Side-chain preferences in a minibinder against a Myroides DUF4136 protein

The target is a DUF4136 domain-containing protein from Myroides.

Target sequence: MKKIYICAALGLFFASCSTEEGTKESIQDVKTVNVVGQTNWKDIIDAINSSSVTSSYNTTDEIISGVENAAFANSDFKKLDMKDYVTPTVSEVEYLLNNNEATVLGQLNYSDATNYYLNQMLVVRGPWETNPATDKGVSARDKELLTFLTYTWGPDKDWEWDKKRRVAFVKGYEDSLARAIVLSLVLEKVEKK

Starting minibinder, 63 residues: MKKLTLDEAIEKMKELPEESPRLANAHEDFLQAAYDDPENADAYYNLFLGAIKYIKVLDAEEQ

A model of the two together, with the target as the first chain:
Amino acid sequence: MKKIYICAALGLFFASCSTEEGTKESIQDVKTVNVVGQTNWKDIIDAINSSSVTSSYNTTDEIISGVENAAFANSDFKKLDMKDYVTPTVSEVEYLLNNNEATVLGQLNYSDATNYYLNQMLVVRGPWETNPATDKGVSARDKELLTFLTYTWGPDKDWEWDKKRRVAFVKGYEDSLARAIVLSLVLEKVEKK
Amino acid sequence: MKKLTLDEAIEKMKELPEESPRLANAHEDFLQAAYDDPENADAYYNLFLGAIKYIKVLDAEEQ
Repeated sequence: MKKIYICAALGLFFASCSTEEGTKESIQDVKTVNVVGQTNWKDIIDAINSSSVTSSYNTTDEIISGVENAAFANSDFKKLDMKDYVTPTVSEVEYLLNNNEATVLGQLNYSDATNYYLNQMLVVRGPWETNPATDKGVSARDKELLTFLTYTWGPDKDWEWDKKRRVAFVKGYEDSLARAIVLSLVLEKVEKK
Repeated sequence: MKKLTLDEAIEKMKELPEESPRLANAHEDFLQAAYDDPENADAYYNLFLGAIKYIKVLDAEEQ
């Protein structure tokens, strides 16, 4: 409902957006990815993290349940795209904990363009030299992922994620943003036990 | 020899092309990653091969 083709004829951007399929759409995609993805996702993750009832004495299965219960109690989380959401299994979390990040990324099904940026996050720290938001080889959905991941390098110490947490997010994102959020929070809490 | 040791991975990485700025930067980054995490040097070598493939696409577009 937010953006409908004939509803785009609403004239919201009519004066400047007759090119919504062209340059204007590209610019809006970049702005949306940079602003909404970074802020909205961070706020949802922080809220779920704060409301999760878990402890160091919990088993992995109990940590999964605690994070999932908090996630599905969060109204903003429930508005996310849940396509292909499946509760993480203990086996999946152990796979992410016990396997090298480069191996895990190599087994995912992202495009060559997206993989170039994802693999660089394992070997460099900080922003990509070539900006993924301008790379036409990268889908709009994957541009949102890559833009969000730049936020996980700091400078906010609470938002400086380690490689395993980023890879867990990336693995979950293949299915949905909702799955990326849950899987990355679970992994972090299991790592900190 | 399926999985490279650190020394083997470093030797093979040093043979890879480095004639563009992107290739030279990748050389530096992946060699350092292998030295920093030697048990997984083979994985970094394989990622480096993939990076070279895409860097060639990016370099060709900028001619």

All structures and effects on binding described here are computed, and none is measured.

Trial 1, Y54N in the binder's third helix, makes predicted binding far weaker than that of the starting design. Tyr54 lies against the target's Ala113 and Tyr116 and hydrogen-bonds to its loop residue Asp135. With asparagine, the binder cannot be placed reliably on the target. The short amide probably supplies neither the ring's surface nor its reach. The starting design remains the parent sequence, the best so far and the basis for the next substitution.

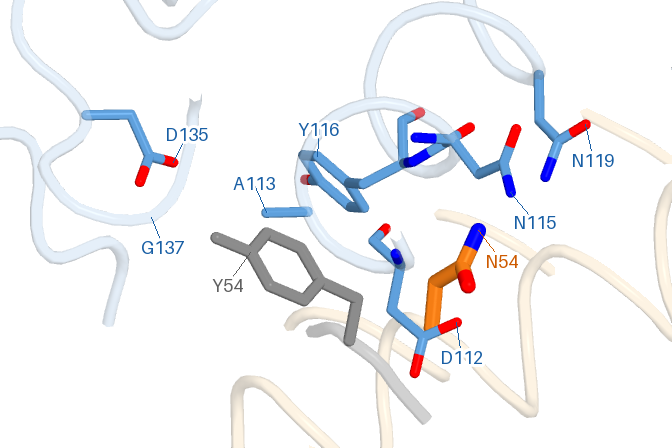
Y54N among target residues including Ala113, Tyr116 and Asp135, with the old side chain gray, the new one orange and the target's residues blue. Dashes in these pictures mark polar contacts in a single prediction; the discussion ignores those that don't recur across predictions.

Trial 2, R22T in the second helix, ranks worse than the parent sequence. Arg22 hydrogen-bonds to the target's Thr130, whereas threonine only grazes target Tyr116. A new contact between binder Phe30 and target Asn119 does not compensate. The cost may lie in the lost reach or in threonine's poorer fit to a helix.

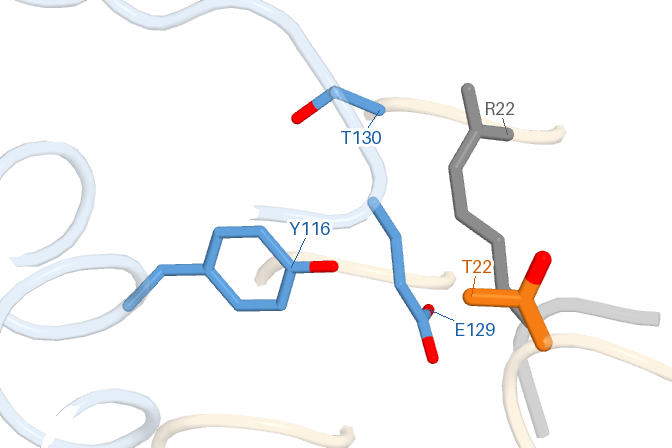
R22T with the target's Tyr116, Glu129 and Thr130.

Trial 3, L16I in a binder loop, ranks far better and becomes the parent sequence. Neither leucine nor isoleucine keeps up a contact with the target, and binder Arg22 loses its hydrogen bond to target Thr130, so the contacts do not explain the gain. Moving the side chain's branch closer to the backbone may alter how the binder itself packs.

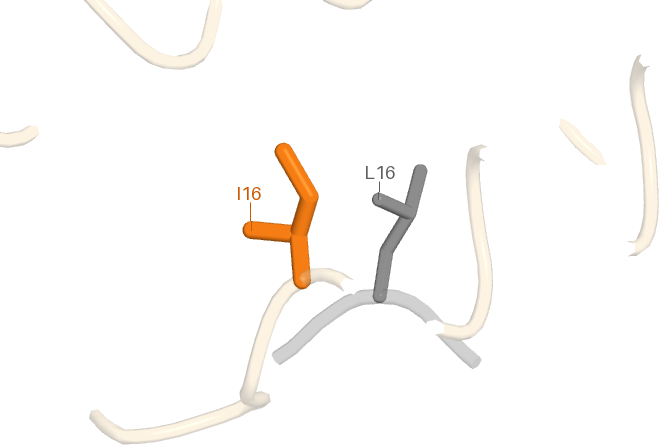
L16I, with no target residue near enough to draw.

In trial 4, A33V in the second helix leaves predicted binding about the same. Both side chains rest against the target's Val123. Binder Tyr44 gains a hydrogen bond to target Asn100 but leaves Val123, and binder Asp29 loses touch with target Val124. The added bulk seems to rearrange contacts without a net benefit, and Ala33 stays.

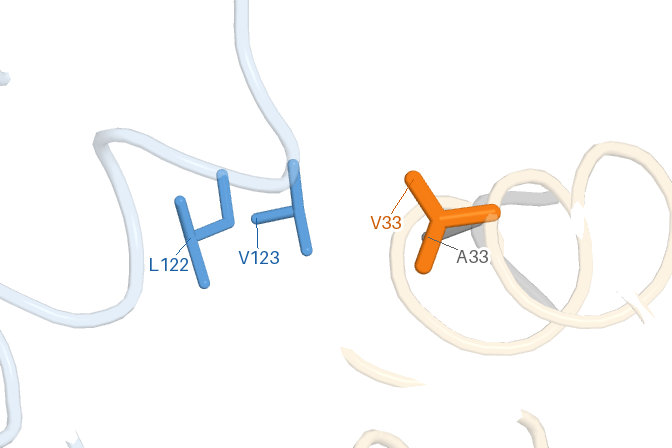
A33V beside the target's Leu122 and Val123.

Trial 5, L23I in the second helix, gives stronger predicted binding. Position 23 has no persistent contact with the target before or after, so any explanation, such as a better fit within the binder, is conjecture. Ile23 joins Ile16 in the parent sequence.

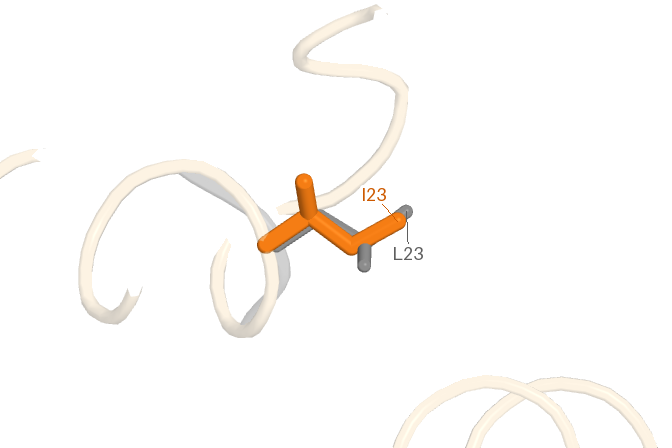
L23I, with no target residue within drawing range.

Trial 6 makes I55M in the third helix, and the design ranks far worse. Methionine meets the target's Tyr116 as isoleucine does, but packing is lost along the helix: binder Ala43 with target Thr103, binder Lys53 with target Asp112, and binder Tyr54 with target Asp135. The compact, branched isoleucine may seat this helix in a way that a flexible chain does not.

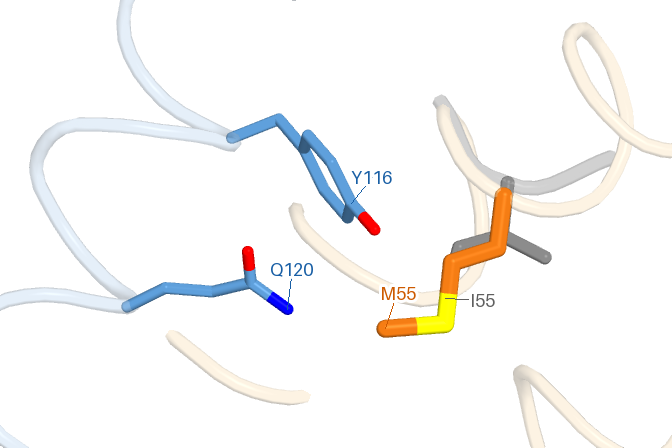
I55M next to the target's Tyr116 and Gln120.

With Y44N, also in the third helix, trial 7 yields far weaker predicted binding. In the parent sequence Tyr44 covers the target's Ala102 and Val123, while the asparagine variant has no dependable modelled placement. A small polar group is probably a poor replacement for a ring over these nonpolar side chains.

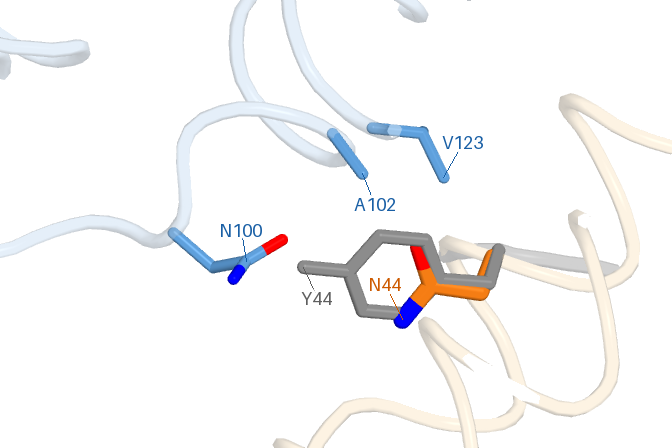
Y44N with the target's Asn100, Ala102 and Val123.

Trial 8, I55K, ranks worse than the parent sequence. Lysine preserves isoleucine's contact with target Tyr116, adds a hydrogen bond to it and forms a salt bridge with target Glu129. Binder Arg22 also regains its bond to target Thr130. As with methionine, however, binder Lys53 no longer nestles against target Asp112. The extra polar interactions apparently cannot make up for isoleucine's shape, and Ile55 is retained.

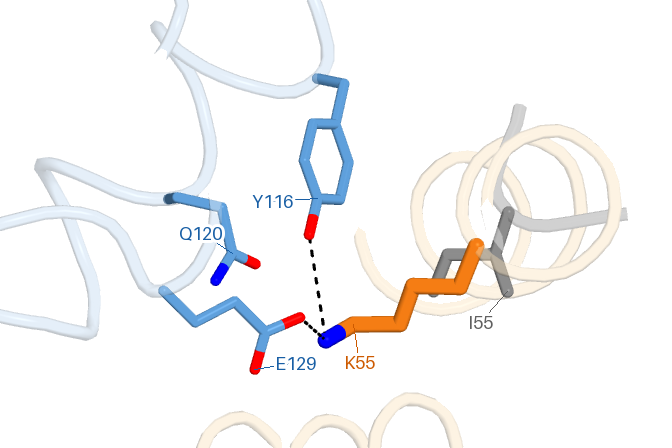
I55K with the target's Tyr116, Gln120 and Glu129.

In trial 9, Y54R makes predicted binding far weaker. Tyrosine here touches the target's Asp112, Ala113, Tyr116 and Asp135 and hydrogen-bonds to the last. Arginine still meets Ala113 and Tyr116 and forms a salt bridge with Asp135, but gives up the packing against the aspartates, while binder Phe30 parts from target Val123. Complementary charge seems insufficient at this acidic site without the flat ring.

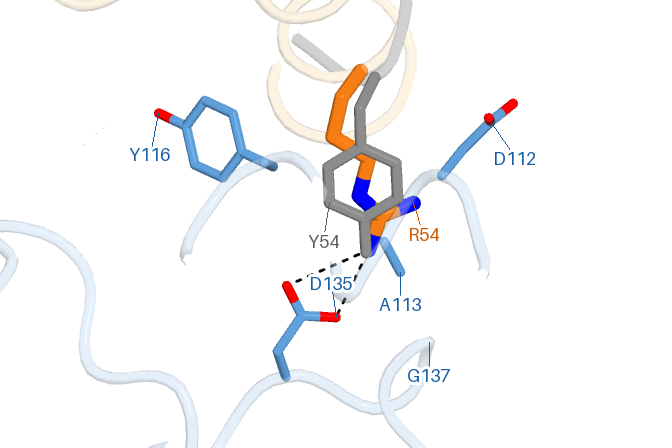
Y54R among the target's Asp112, Ala113, Tyr116, Asp135 and Gly137.

Trial 10 places A51S in the third helix, and predicted binding is stronger. Alanine only brushes the target's Tyr116, whereas serine hydrogen-bonds to target Asn119. The hydroxyl plausibly gives that amide a partner while adding little bulk. The parent sequence now carries L16I+L23I+A51S.

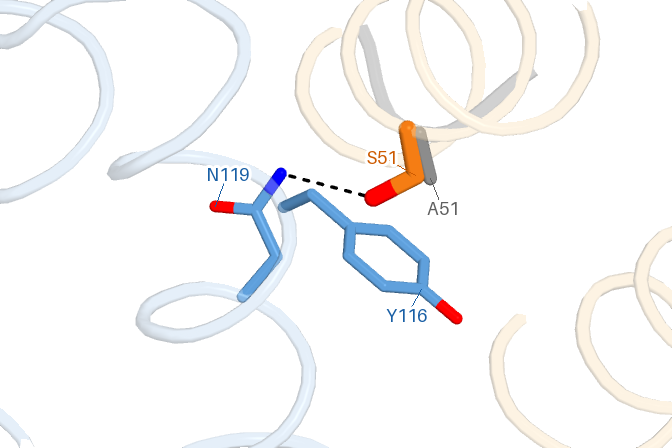
A51S beside the target's Tyr116 and Asn119.

Trial 11, Y54F, ranks far worse. Phenylalanine retains the ring but lacks the hydroxyl with which tyrosine can bond to target Asp135, and the modelled complex becomes too uncertain to assign contacts. Taken with the asparagine and arginine variants, this suggests that position 54 needs the aromatic surface and the hydroxyl together.

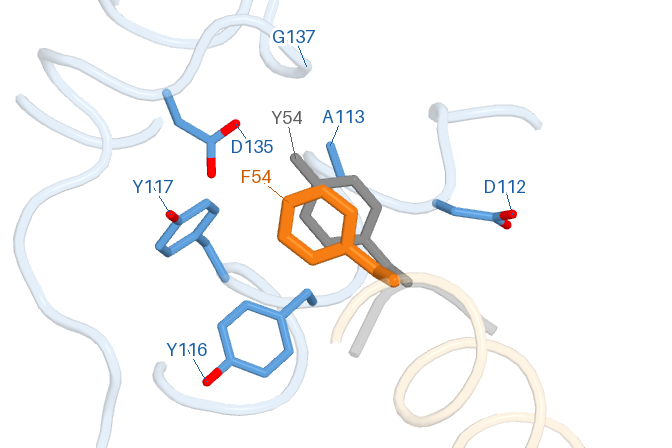
Y54F among target residues including Asp112, Ala113, Tyr116 and Asp135.

For trial 12, N40S in the loop before the third helix, predicted binding is weaker. Asparagine sits against the target's Asn100, and serine keeps that contact while adding a hydrogen bond. Binder Tyr44 also bonds to Asn100, but binder Phe30 comes away from target Val123. Hydrogen bonds that compete with water may be worth less than the lost nonpolar contact.

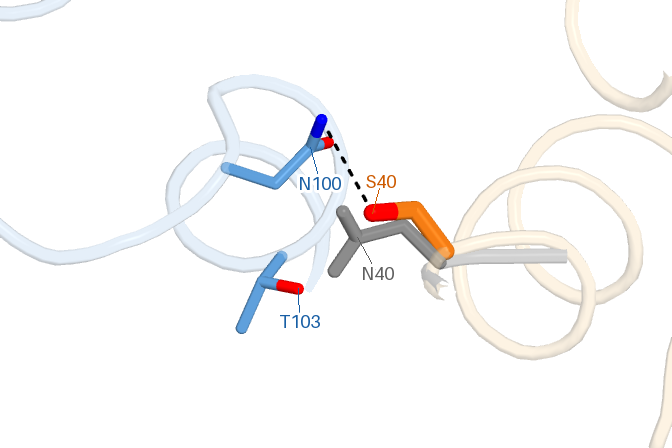
N40S near the target's Asn100 and Thr103.

Trial 13, N40L, ranks far worse than the parent sequence. Leucine still touches target Asn100, but binder Ala43 loses its contact with target Thr103. Since a smaller polar residue and a similarly sized nonpolar one both fall short, asparagine may suit the loop's conformation as well as its polar neighbor on the target. Asn40 is kept.

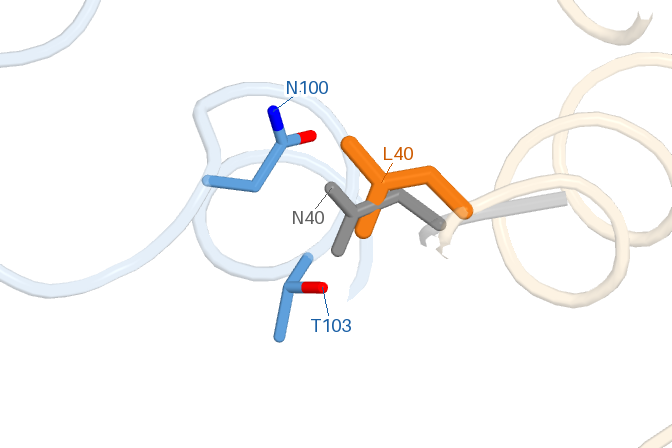
N40L near the target's Asn100 and Thr103.

In trial 14, N25K in the second helix leaves the ranking essentially unchanged. Asn25 hydrogen-bonds to target Glu129 in the starting design but has no lasting target contact in the current parent sequence. Lysine just skims target Val124, and binder Asp29 loses contact with target Val123. The position appears peripheral, and the substitution is not carried forward.

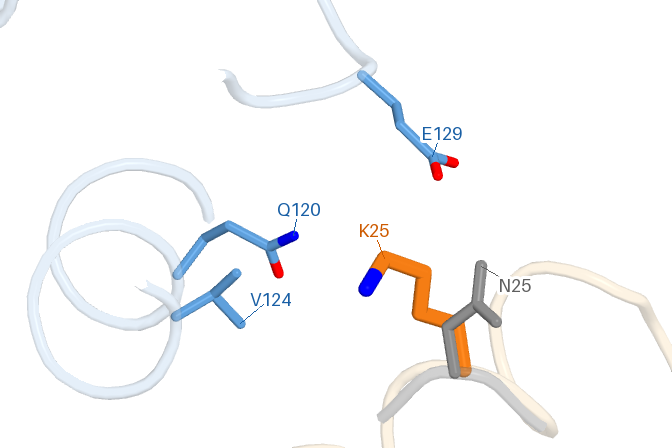
N25K with the target's Gln120, Val124 and Glu129.

Trial 15 introduces L47Y in the third helix, and predicted binding is far weaker. Leucine fits against the target's Ala102 and Asn119, with a hydrogen bond from its backbone to Asn119. Tyrosine touches both, extends to target Leu105 and Gly106, and bonds to the Gly106 backbone instead. Meanwhile binder Phe30 separates from target Val123, and binder Ala43 from target Ala102 and Thr103. The larger ring probably makes its own contacts by wedging neighboring surfaces apart.

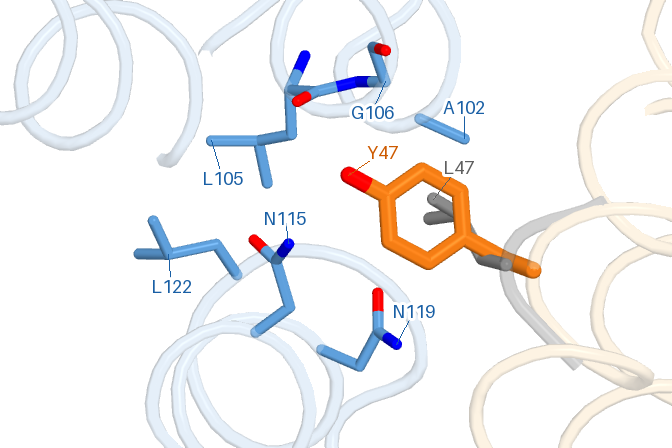
L47Y among target residues including Ala102, Leu105, Gly106 and Asn119.

Trial 16, E61I near the end of the third helix, ranks about level with the parent sequence. Neither side chain engages the target consistently, which may be why exchanging a charge for a nonpolar group matters so little. Glu61 stays.

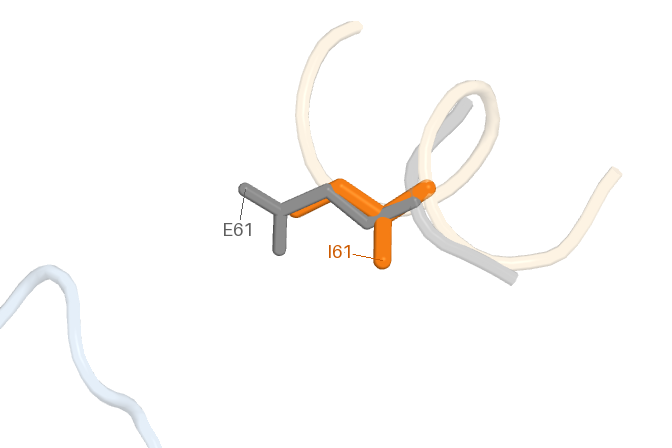
E61I, with the old binder overlaid on the new pose and no target residue close enough to draw.

The best design overall is L16I+L23I+A51S, which ranks far better than the start and has a confidently predicted interface.

Final sequence: MKKLTLDEAIEKMKEIPEESPRIANAHEDFLQAAYDDPENADAYYNLFLGSIKYIKVLDAEEQ

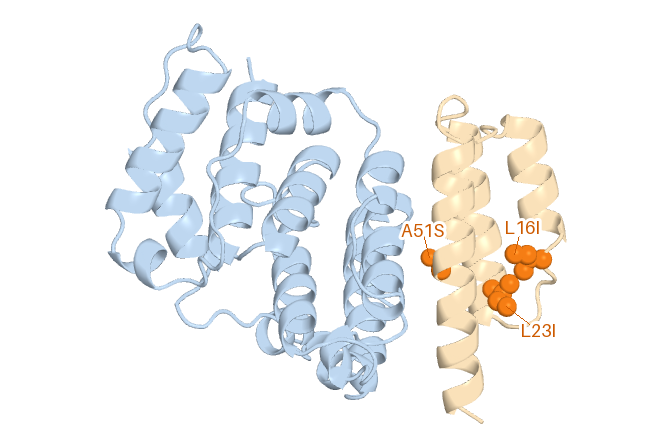
The whole final complex, with the target pale blue, the binder pale orange and the side chains changed by L16I+L23I+A51S as orange spheres.

Against this target, the predictions favor an interface carried mainly by the binder's third helix. Position 54 calls for tyrosine, with its ring against target Ala113 and Tyr116 and its hydroxyl available to target Asp135. Binder Tyr44 supplies a broad surface over target Ala102 and Val123, binder Leu47 a moderate nonpolar one against target Ala102 and Asn119, and binder Ile55 a branched one against target Tyr116. A small hydrogen-bonding side chain, serine, is preferred to alanine at position 51, opposite target Asn119. Asparagine is favored at loop position 40, and isoleucine at positions 16 and 23, although these last two make no steady contact with the target.

The modelled interface also has binder Asp29, Phe30 and Ala33 around target Val123, with valine tolerated at 33. Binder Asp37 hydrogen-bonds to target Asn100, binder Ala43 meets target Ala102 and Thr103, binder Lys53 forms a salt bridge with target Asp112, and binder Leu58 rests on target Tyr116, but no trial tests these four positions.

The predictions argue against replacing Tyr54, shrinking Tyr44 or Arg22 to a short polar residue, enlarging Leu47 to tyrosine, or putting a long flexible chain at 55. They also caution against judging a substitution by the hydrogen bonds or salt bridges it adds: at positions 40, 47, 54 and 55, such additions come with lost packing elsewhere and weaker predicted binding.